# Designing a nanobody against MiaA

A phenylalanine on one helix of MiaA offers a binder a broad, nonpolar ring, with a tyrosine next door and an arginine a few residues along. MiaA, our target, is a bacterial tRNA (adenosine(37)-N6)-dimethylallyltransferase, and the binder is a nanobody. All structures here are predicted, and every change in binding is computed from them rather than measured.

Target sequence: MNALVFGIKWERPVLRERITLRLKQRLDQGLIEEVERLHQEGVSWASLHFYGLEYRFIAAHLQGELNKNDMYQKLNSAIHTFAKQQEKWFRRMERKGVDIHWLDGEGDVLDQARSYL

Starting nanobody: DVQLVESGGGSVQAGGSLRLSCAASGRTFSINNVAWFRQAPGKEREFVVAIDWFDGSTSYADSVKGRFTISVDNAKDTVYLQMNSLKPEDTAVYYCAANASHGDLLSGTIYWGLGTQVTVSS

Predicted structure:
Amino acid sequence: MNALVFGIKWERPVLRERITLRLKQRLDQGLIEEVERLHQEGVSWASLHFYGLEYRFIAAHLQGELNKNDMYQKLNSAIHTFAKQQEKWFRRMERKGVDIHWLDGEGDVLDQARSYL
Amino acid sequence: DVQLVESGGGSVQAGGSLRLSCAASGRTFSINNVAWFRQAPGKEREFVVAIDWFDGSTSYADSVKGRFTISVDNAKDTVYLQMNSLKPEDTAVYYCAANASHGDLLSGTIYWGLGTQVTVSS
Repeated sequence: MNALVFGIKWERPVLRERITLRLKQRLDQGLIEEVERLHQEGVSWASLHFYGLEYRFIAAHLQGELNKNDMYQKLNSAIHTFAKQQEKWFRRMERKGVDIHWLDGEGDVLDQARSYL
Repeated sequence: DVQLVESGGGSVQAGGSLRLSCAASGRTFSINNVAWFRQAPGKEREFVVAIDWFDGSTSYADSVKGRFTISVDNAKDTVYLQMNSLKPEDTAVYYCAANASHGDLLSGTIYWGLGTQVTVSS
């Protein structure tokens, strides 16, 4: 196996804060309107499911299945759950013998990656 | 990188069944969602079905709902598409696509397979 595998490590409270802030920033920048425009341009509600968690839950909101507050809470929760599953996936790879080079997300990630090359 | 290899395509008479497989090999990224798309000669590629890799939530195009079923085998990193009650209109090249995260959990990179031919004759 010749691939280098990098994982970005964050302290869990820092990661949670970054996820929540990122989602709020995107919503403030018109994420709901972006999804609505995509649908108006021909992207089916069904296909939006494929393109991302935000698109999946925002599409449910635009179809009247979730109010805006429920959409936000469910999306935020789903992203946090997904982040935990990503960590579990990388740890499973380590148990199978894959060498994962963990990078400190709060540090200079490029410099850290360079030290492994 | 995620590499996707489709298999299981072929020729079948109307009313028949086929099962497509999409084997994902990609040790460096977590796959978020997998979808099947199809493209008939002279037509634009169209969405068929998607599945969330971890919670199993699915979304089907109306034209295949009730006839096609998507599933995931996490242990084999493989997605299956069971196609029943096939019609000549289902004739197309079927592509597997994966949406995989690289770091920013609100976005990902989409990887495409090379496609597998499905031909349904009347």

Numbering runs sequentially along each chain, with no antibody scheme. At the start, the target's F50 lies among binder residues N33, A35, F37, A50, A97, N99 and I110, while the target's R56 pairs with binder D52 and D55. Each mutant carries substitutions in the nanobody and is compared with the reference, the best design so far.

## 1. V34->F + A35->Y + S101->L

This mutant is predicted to destabilize the complex severely, and the starting design remains the reference. No reliable pose emerges, so the new contacts are unknown. In the reference, CDR1's A35 lies against the target's F50, which binder V34 only grazes, and CDR3's S101 skims target F82 and Q86. A tyrosine at 35 may leave F50 too little room, though any of the three changes could contribute.

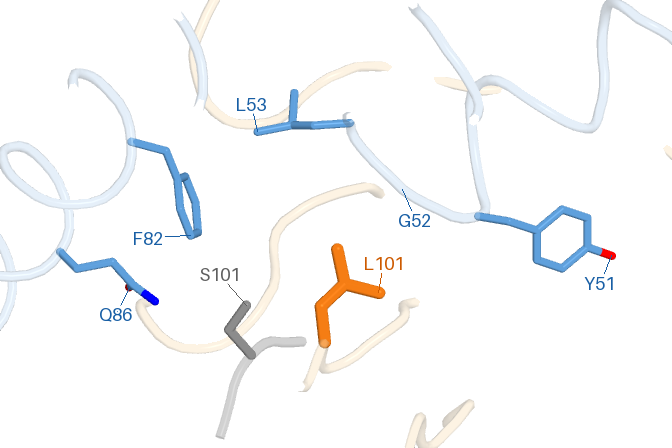
S101->L, laid onto the earlier pose near target Y51, G52 and F82, with the old side chain gray, the new one orange and the target's residues blue. Here and below, any dashes link polar atoms that lie close in one sampled model; the text follows the consensus of the predictions, so the two can differ.

## 2. N99->K + L105->T

Computed binding goes up, and this CDR3 pair becomes the reference. K99 gives up the asparagine's hydrogen bond to the target's F50 backbone, but keeps the one to Y51 and lies along both residues. Lysine's long carbon stem and polar tip plausibly suit this double role. T105 abandons the leucine's contacts with target I19, I79, F82 and A83, while binder F54 gains target L53 and T81. The improvement may therefore reflect a wider resettling of the loops.

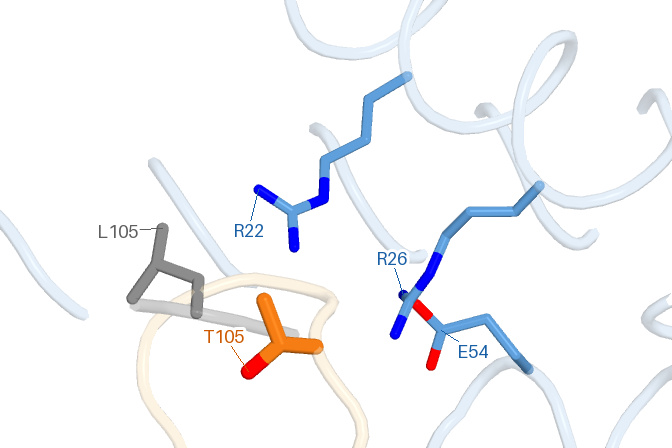
L105->T, with the old binder laid onto the new pose, near target R22, R26 and E54.

## 3. D55->Y + L106->M

The predicted effect is negative. In CDR2, the tyrosine trades a salt bridge with the target's R56 for contact with target F57 and A78. In CDR3, methionine keeps the leucine's contact with target Y55 and adds R26, L31 and E54. The extra contacts apparently do not repay the lost charge pair, and neither substitution is kept.

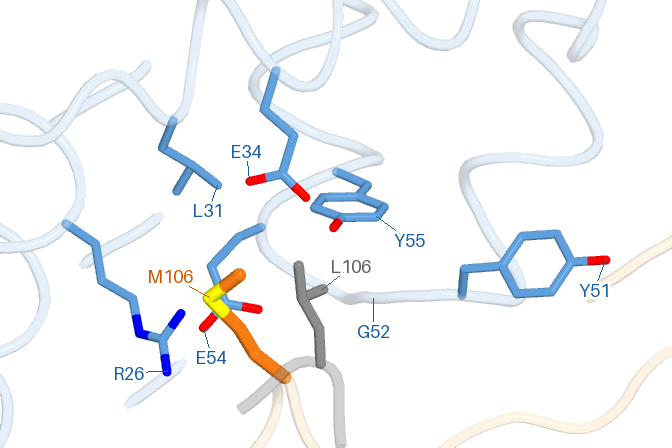
L106->M among target R26, L31, E54 and Y55.

## 4. F29->K + N32->F

Predicted binding is sharply reduced, so the reference stands. Both CDR1 residues actually gain contacts: K29 meets the target's W89 and bonds through its backbone to Q86, while F32 extends beyond target F82 to G52 and L53. However, binder S30 loses target Q86 and W89, and binder F54 loses L53. The new residues may be displacing their neighbors' interactions.

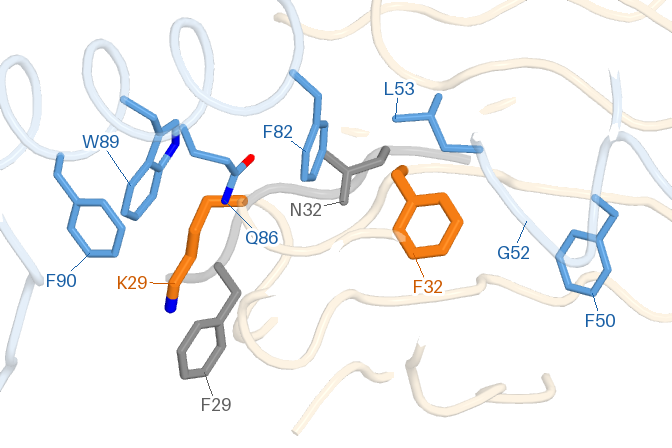
N32->F and F29->K near target G52, L53, F82, Q86 and W89.

## 5. F54->Y + A98->L + G103->R

The mutant is predicted to bind more tightly, and all three substitutions carry forward. CDR2's Y54 retains the target's L53 and T81, and exchanges F82 and Q85 for A78, a largely nonpolar patch suited to a ring. In CDR3, L98 only brushes target F50 and R103 has no lasting partner. Binder I31 also gains target Q85 and W89, and N33 bonds to the F50 backbone. Y54 is the most visible change, but its contribution is not isolated.

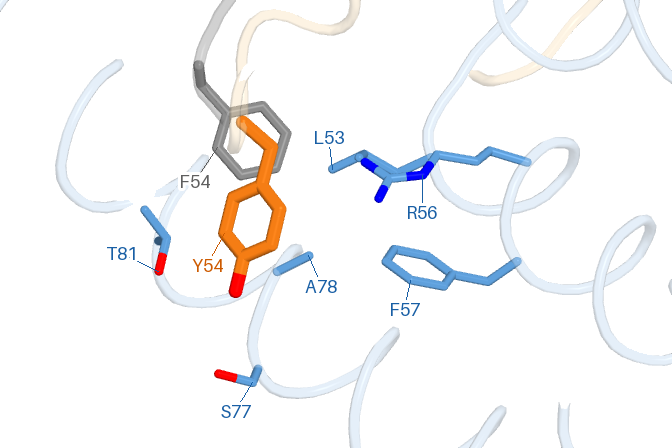
F54->Y, with the old binder laid onto the new pose, beside target L53, F57, A78 and T81.

## 6. A35->D + I110->P

Computed binding goes down steeply, with no dependable pose, and the pair is discarded. In the reference, both A35 and CDR3's I110 touch the target's F50, and I110 also touches Y51. Aspartate would bring a charge into this nonpolar enclosure, while proline would restrict the backbone. Either could disrupt the fit.

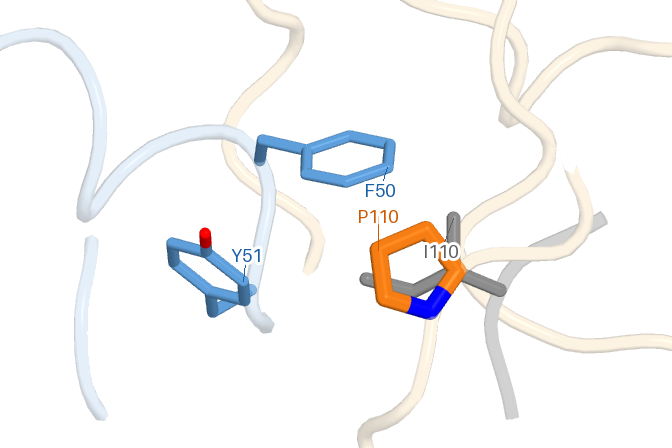
I110->P, laid onto the earlier pose beside target F50 and Y51.

## 7. D55->G + K99->L + H102->Y

These substitutions are predicted to destabilize the complex, leaving the reference in place. Glycine removes the salt bridge to the target's R56. L99 touches target F50 and Y51 but lacks lysine's hydrogen bond to the Y51 backbone. CDR3's Y102 exchanges contact with target F82 for a backbone hydrogen bond to Q86. The lost polar interactions at 55 and 99 are the likeliest costs.

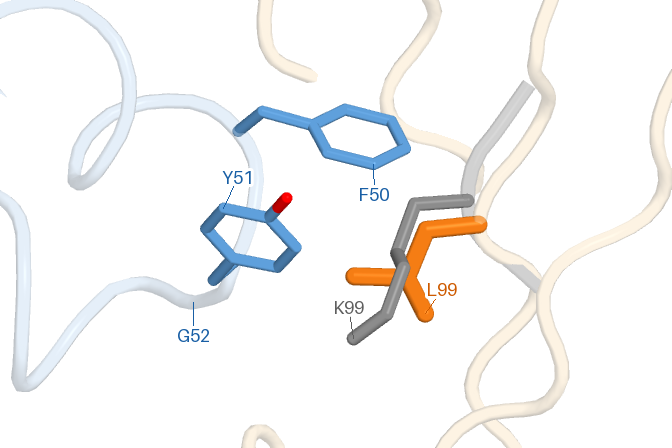
K99->L beside target F50, Y51 and G52.

## 8. D52->S + S101->F

Predicted binding is improved, giving a new reference. S101 has no steady partner, whereas F101 fits against the target's Y51, G52 and F82, plausibly filling a space between aromatic rings. CDR2's S52 replaces a salt bridge to target R56 with a hydrogen bond, while binder D55 still supplies a negative charge.

Nearby, binder T105 gains a backbone-to-backbone hydrogen bond with target L53, and binder D104 no longer sits close to the like-charged target E54. The benefit may thus extend beyond the new ring.

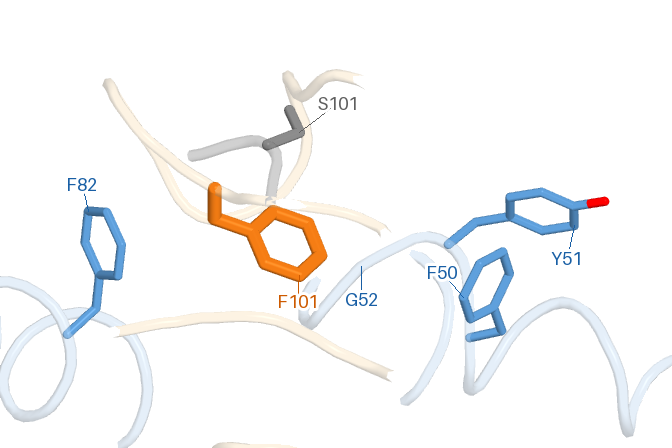
S101->F among target F50, Y51, G52 and F82.

## 9. T28->E + Y54->W

The predicted effect is strongly negative, and the reference holds. CDR1's position 28 only skims the target's W89 with either side chain. W54 reaches target F82 and Q85 but leaves F57, while binder S52 loses its bond to R56 and binder W53 loses L53. The larger ring may unsettle CDR2.

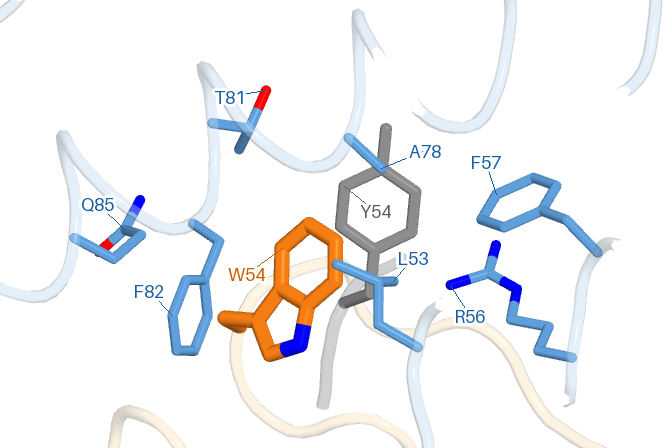
Y54->W near target L53, F57, A78, T81, F82 and Q85.

## 10. V34->A + T58->H

This pair is predicted to bind much more weakly and is dropped. Before and after, position 34 only grazes the target's F50, and CDR2's position 58 only grazes H49, so direct contacts do not explain the result. An indirect effect is possible, since binder S52 loses target R56 and binder W53 loses target L53 and T81.

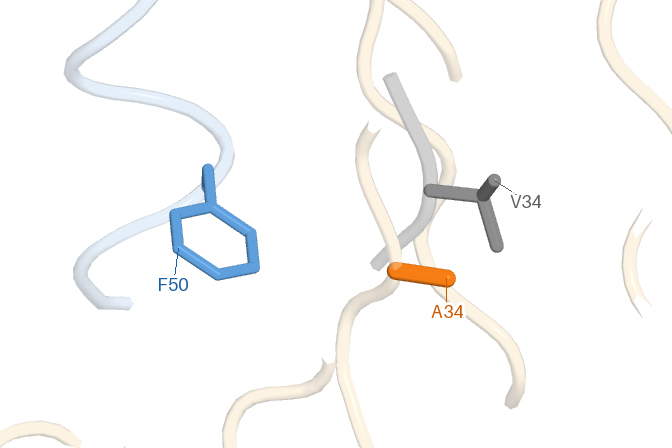
V34->A near target F50.

## 11. V34->W + R103->Y

Predicted binding is essentially unchanged, so the reference is retained. W34 remains marginal to the target's F50. Y103, replacing an arginine that skims target F82 and Q86, meets F90 and bonds to the F6 backbone, without net benefit. Since tryptophan is accommodated here, bulk at 34 alone seems an unlikely explanation for mutant 1.

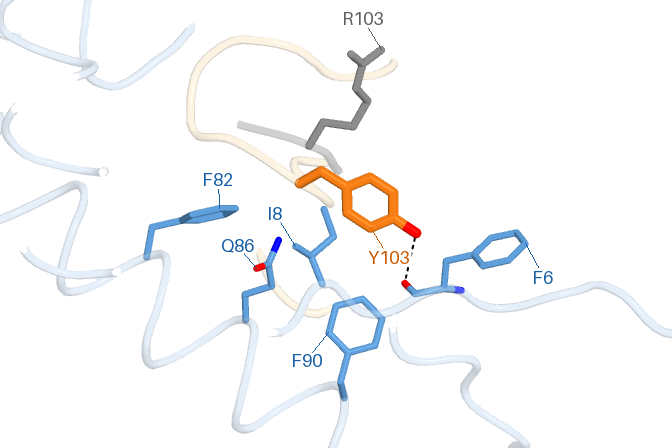
R103->Y near target F6, F82, Q86 and F90.

## 12. Y54->F + F101->H + T105->G

Computed binding goes far down, and none of these changes survives. F54 loses the target's F57, and the smaller, more polar H101 keeps only target F82. In the reference, T105 touches target L53, I79 and F82 and hydrogen-bonds to E54 and the L53 backbone; glycine leaves only faint contact. All three positions give something up, so the cost may be shared.

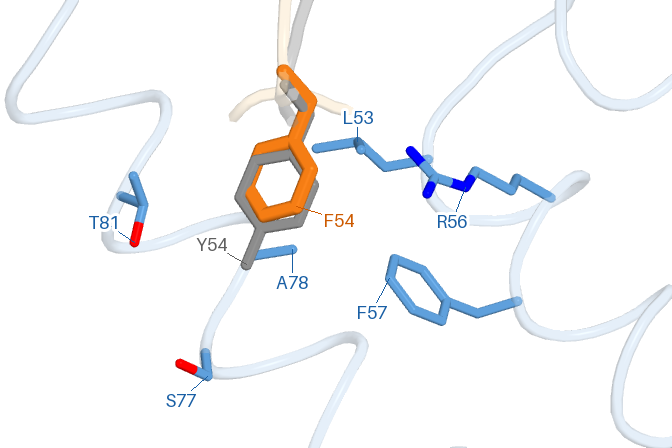
Y54->F beside target L53, F57, A78 and T81.

## 13. D55->W + I110->E

The pair is predicted to destabilize the complex greatly and is set aside. W55 touches the target's A78 and T81 but cannot form the salt bridge with R56. E110 largely withdraws from target F50 and Y51, as one might expect of a charge replacing a hydrophobic group. With both parts of the interface disturbed, the pose shifts.

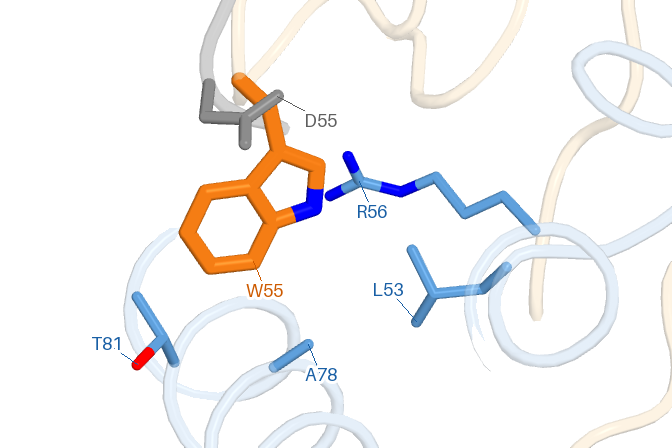
D55->W near target R56, A78 and T81.

## 14. S59->T + K99->I + D104->E

Predicted binding is greatly reduced, and the reference stays. CDR2's T59 hydrogen-bonds to the target's H49 instead of the A46 backbone. I99 keeps contact with target F50 and Y51 but, like leucine earlier, lacks the backbone bond. CDR3's E104 bonds to target W10 in place of aspartate's salt bridge with R22. The pose moves, suggesting that reach matters even when charge or polarity is conserved.

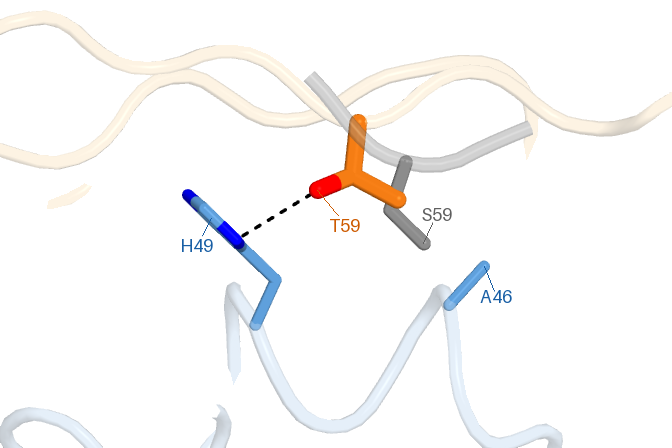
S59->T beside target A46 and H49.

## 15. I31->L + Y54->A + D55->K

This mutant is predicted to bind far more weakly and is not kept. CDR1's L31 retains the target's Q85 but trades F82 and Q86 for W89. A54 vacates the patch formed by target L53, F57, A78 and T81. K55 finds no stable partner and puts a positive charge where target R56 previously met a negative one. CDR2 appears to lose both its shape fit and its charge match.

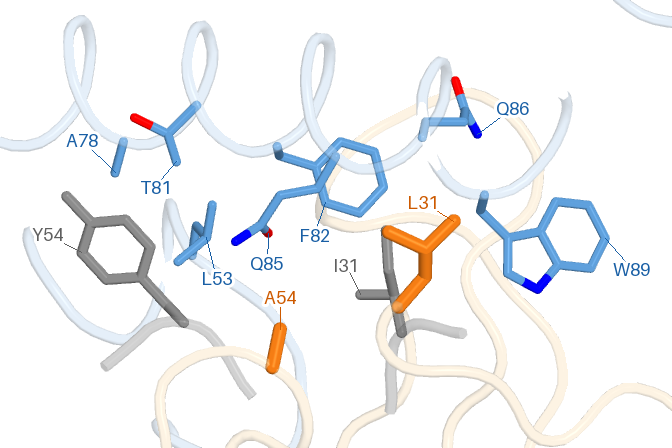
I31->L and Y54->A near target L53, A78, T81, F82, Q85 and W89.

## 16. I31->L + Y54->E + L106->V

The predicted effect is negative, so the reference continues. Binder E54 forms a salt bridge with the target's R56 and retains L53 and A78, but loses F57 and T81. Binder L31 loses target Q86, and the shorter V106 loses target G52. The added charge pair apparently cannot offset these thinner contacts.

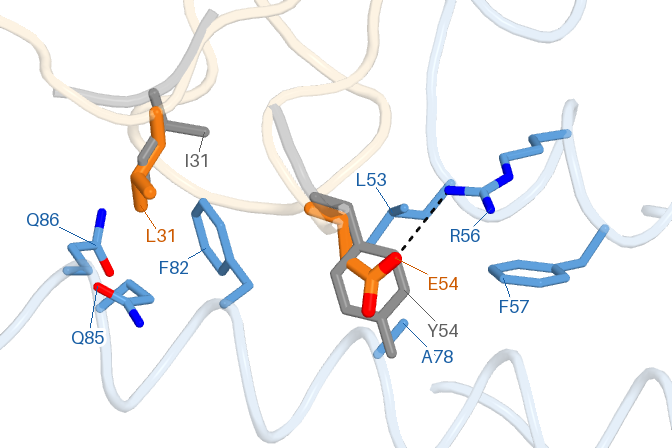
Y54->E and I31->L near target L53, R56, A78, F82 and Q85.

## 17. Y54->F + L106->G

Computed binding goes down heavily, and the pair is rejected. F54 leaves the target's F57 for F82 and Q85. Glycine removes the side chain that rests against target G52, E54 and Y55, the pose shifts, and binder S52 loses its bond to R56. L106 may help seat CDR3, although the change at 54 prevents a clean attribution.

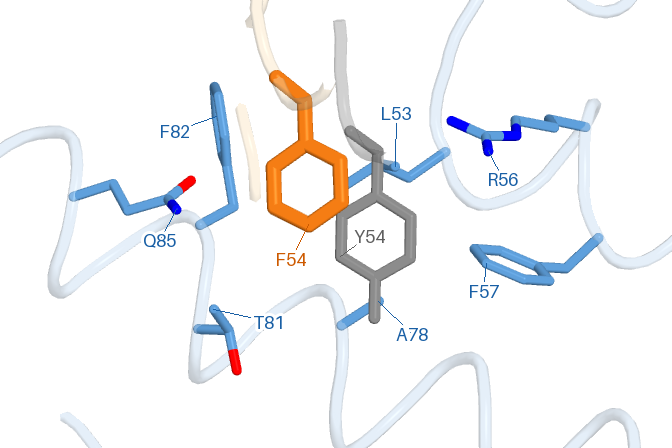
Y54->F near target L53, F57, A78, T81, F82 and Q85.

## 18. I31->L + Y54->P

Predicted binding is reduced, leaving the reference as it is. Binder L31 again loses the target's Q86, and P54 only brushes target L53 and R56. Binder K99 and F101 also lose target Y51. Proline probably cannot cover the surface that tyrosine does, though the drop is milder than in some mutants with a ring at 54.

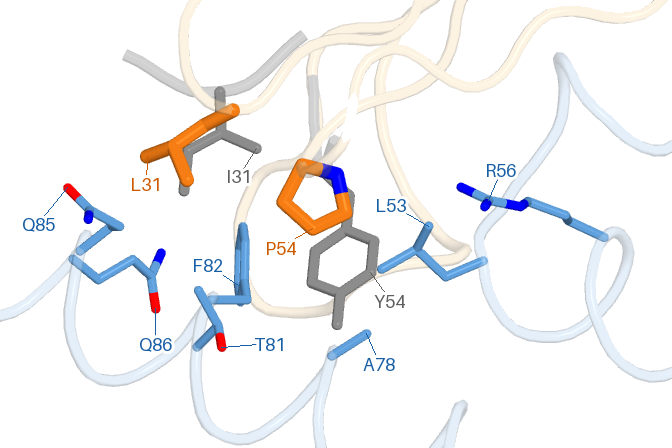
Y54->P and I31->L near target L53, R56, F82 and Q85.

## What the target wants

The best design is mutant 8, which carries D52->S + F54->Y + A98->L + N99->K + S101->F + G103->R + L105->T. It is predicted to bind far more tightly than the start, with a confidently modelled interface.

Final nanobody: DVQLVESGGGSVQAGGSLRLSCAASGRTFSINNVAWFRQAPGKEREFVVAISWYDGSTSYADSVKGRFTISVDNAKDTVYLQMNSLKPEDTAVYYCALKAFHRDTLSGTIYWGLGTQVTVSS

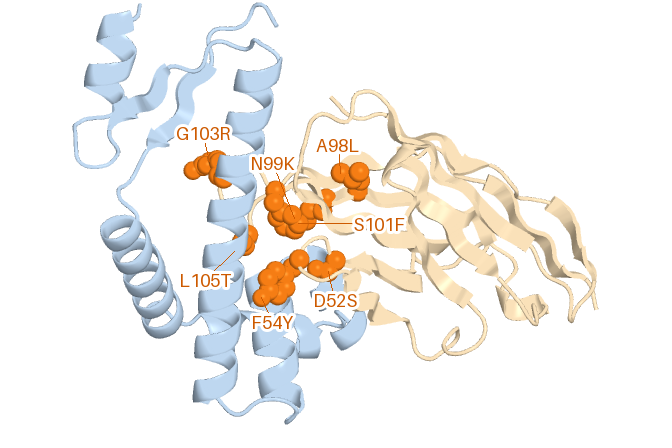
The final complex, with the target pale blue, the binder pale orange and the side chains that differ from the start as orange spheres.

Because substitutions always come in groups, preferences at single positions are inferences. The predictions favor a mostly nonpolar enclosure for the target's F50, built from binder A35, F37, A50 and I110. Binder N33 and K99 line it too, adding hydrogen bonds to the target's backbone.

They also favor aromatic binder residues against the neighboring surfaces: F101 at target Y51, G52 and F82, W53 at target L53, T81 and F82, and Y54 at target L53, F57, A78 and T81. Binder I31 and L106 supply aliphatic contacts alongside.

Among polar partners, the target's R56 is best served in these models by binder D55 with the small S52 and S57, and target R22 by binder D104. Binder S59 and T105 add hydrogen bonds from compact side chains.

The predictions argue against charge or bulk at binder position 35, charge or proline at 110, purely aliphatic residues at 99, glycine at 105 or 106, and replacing Y54 or D55. Extra contacts are not enough when they come at the expense of those already holding the pose.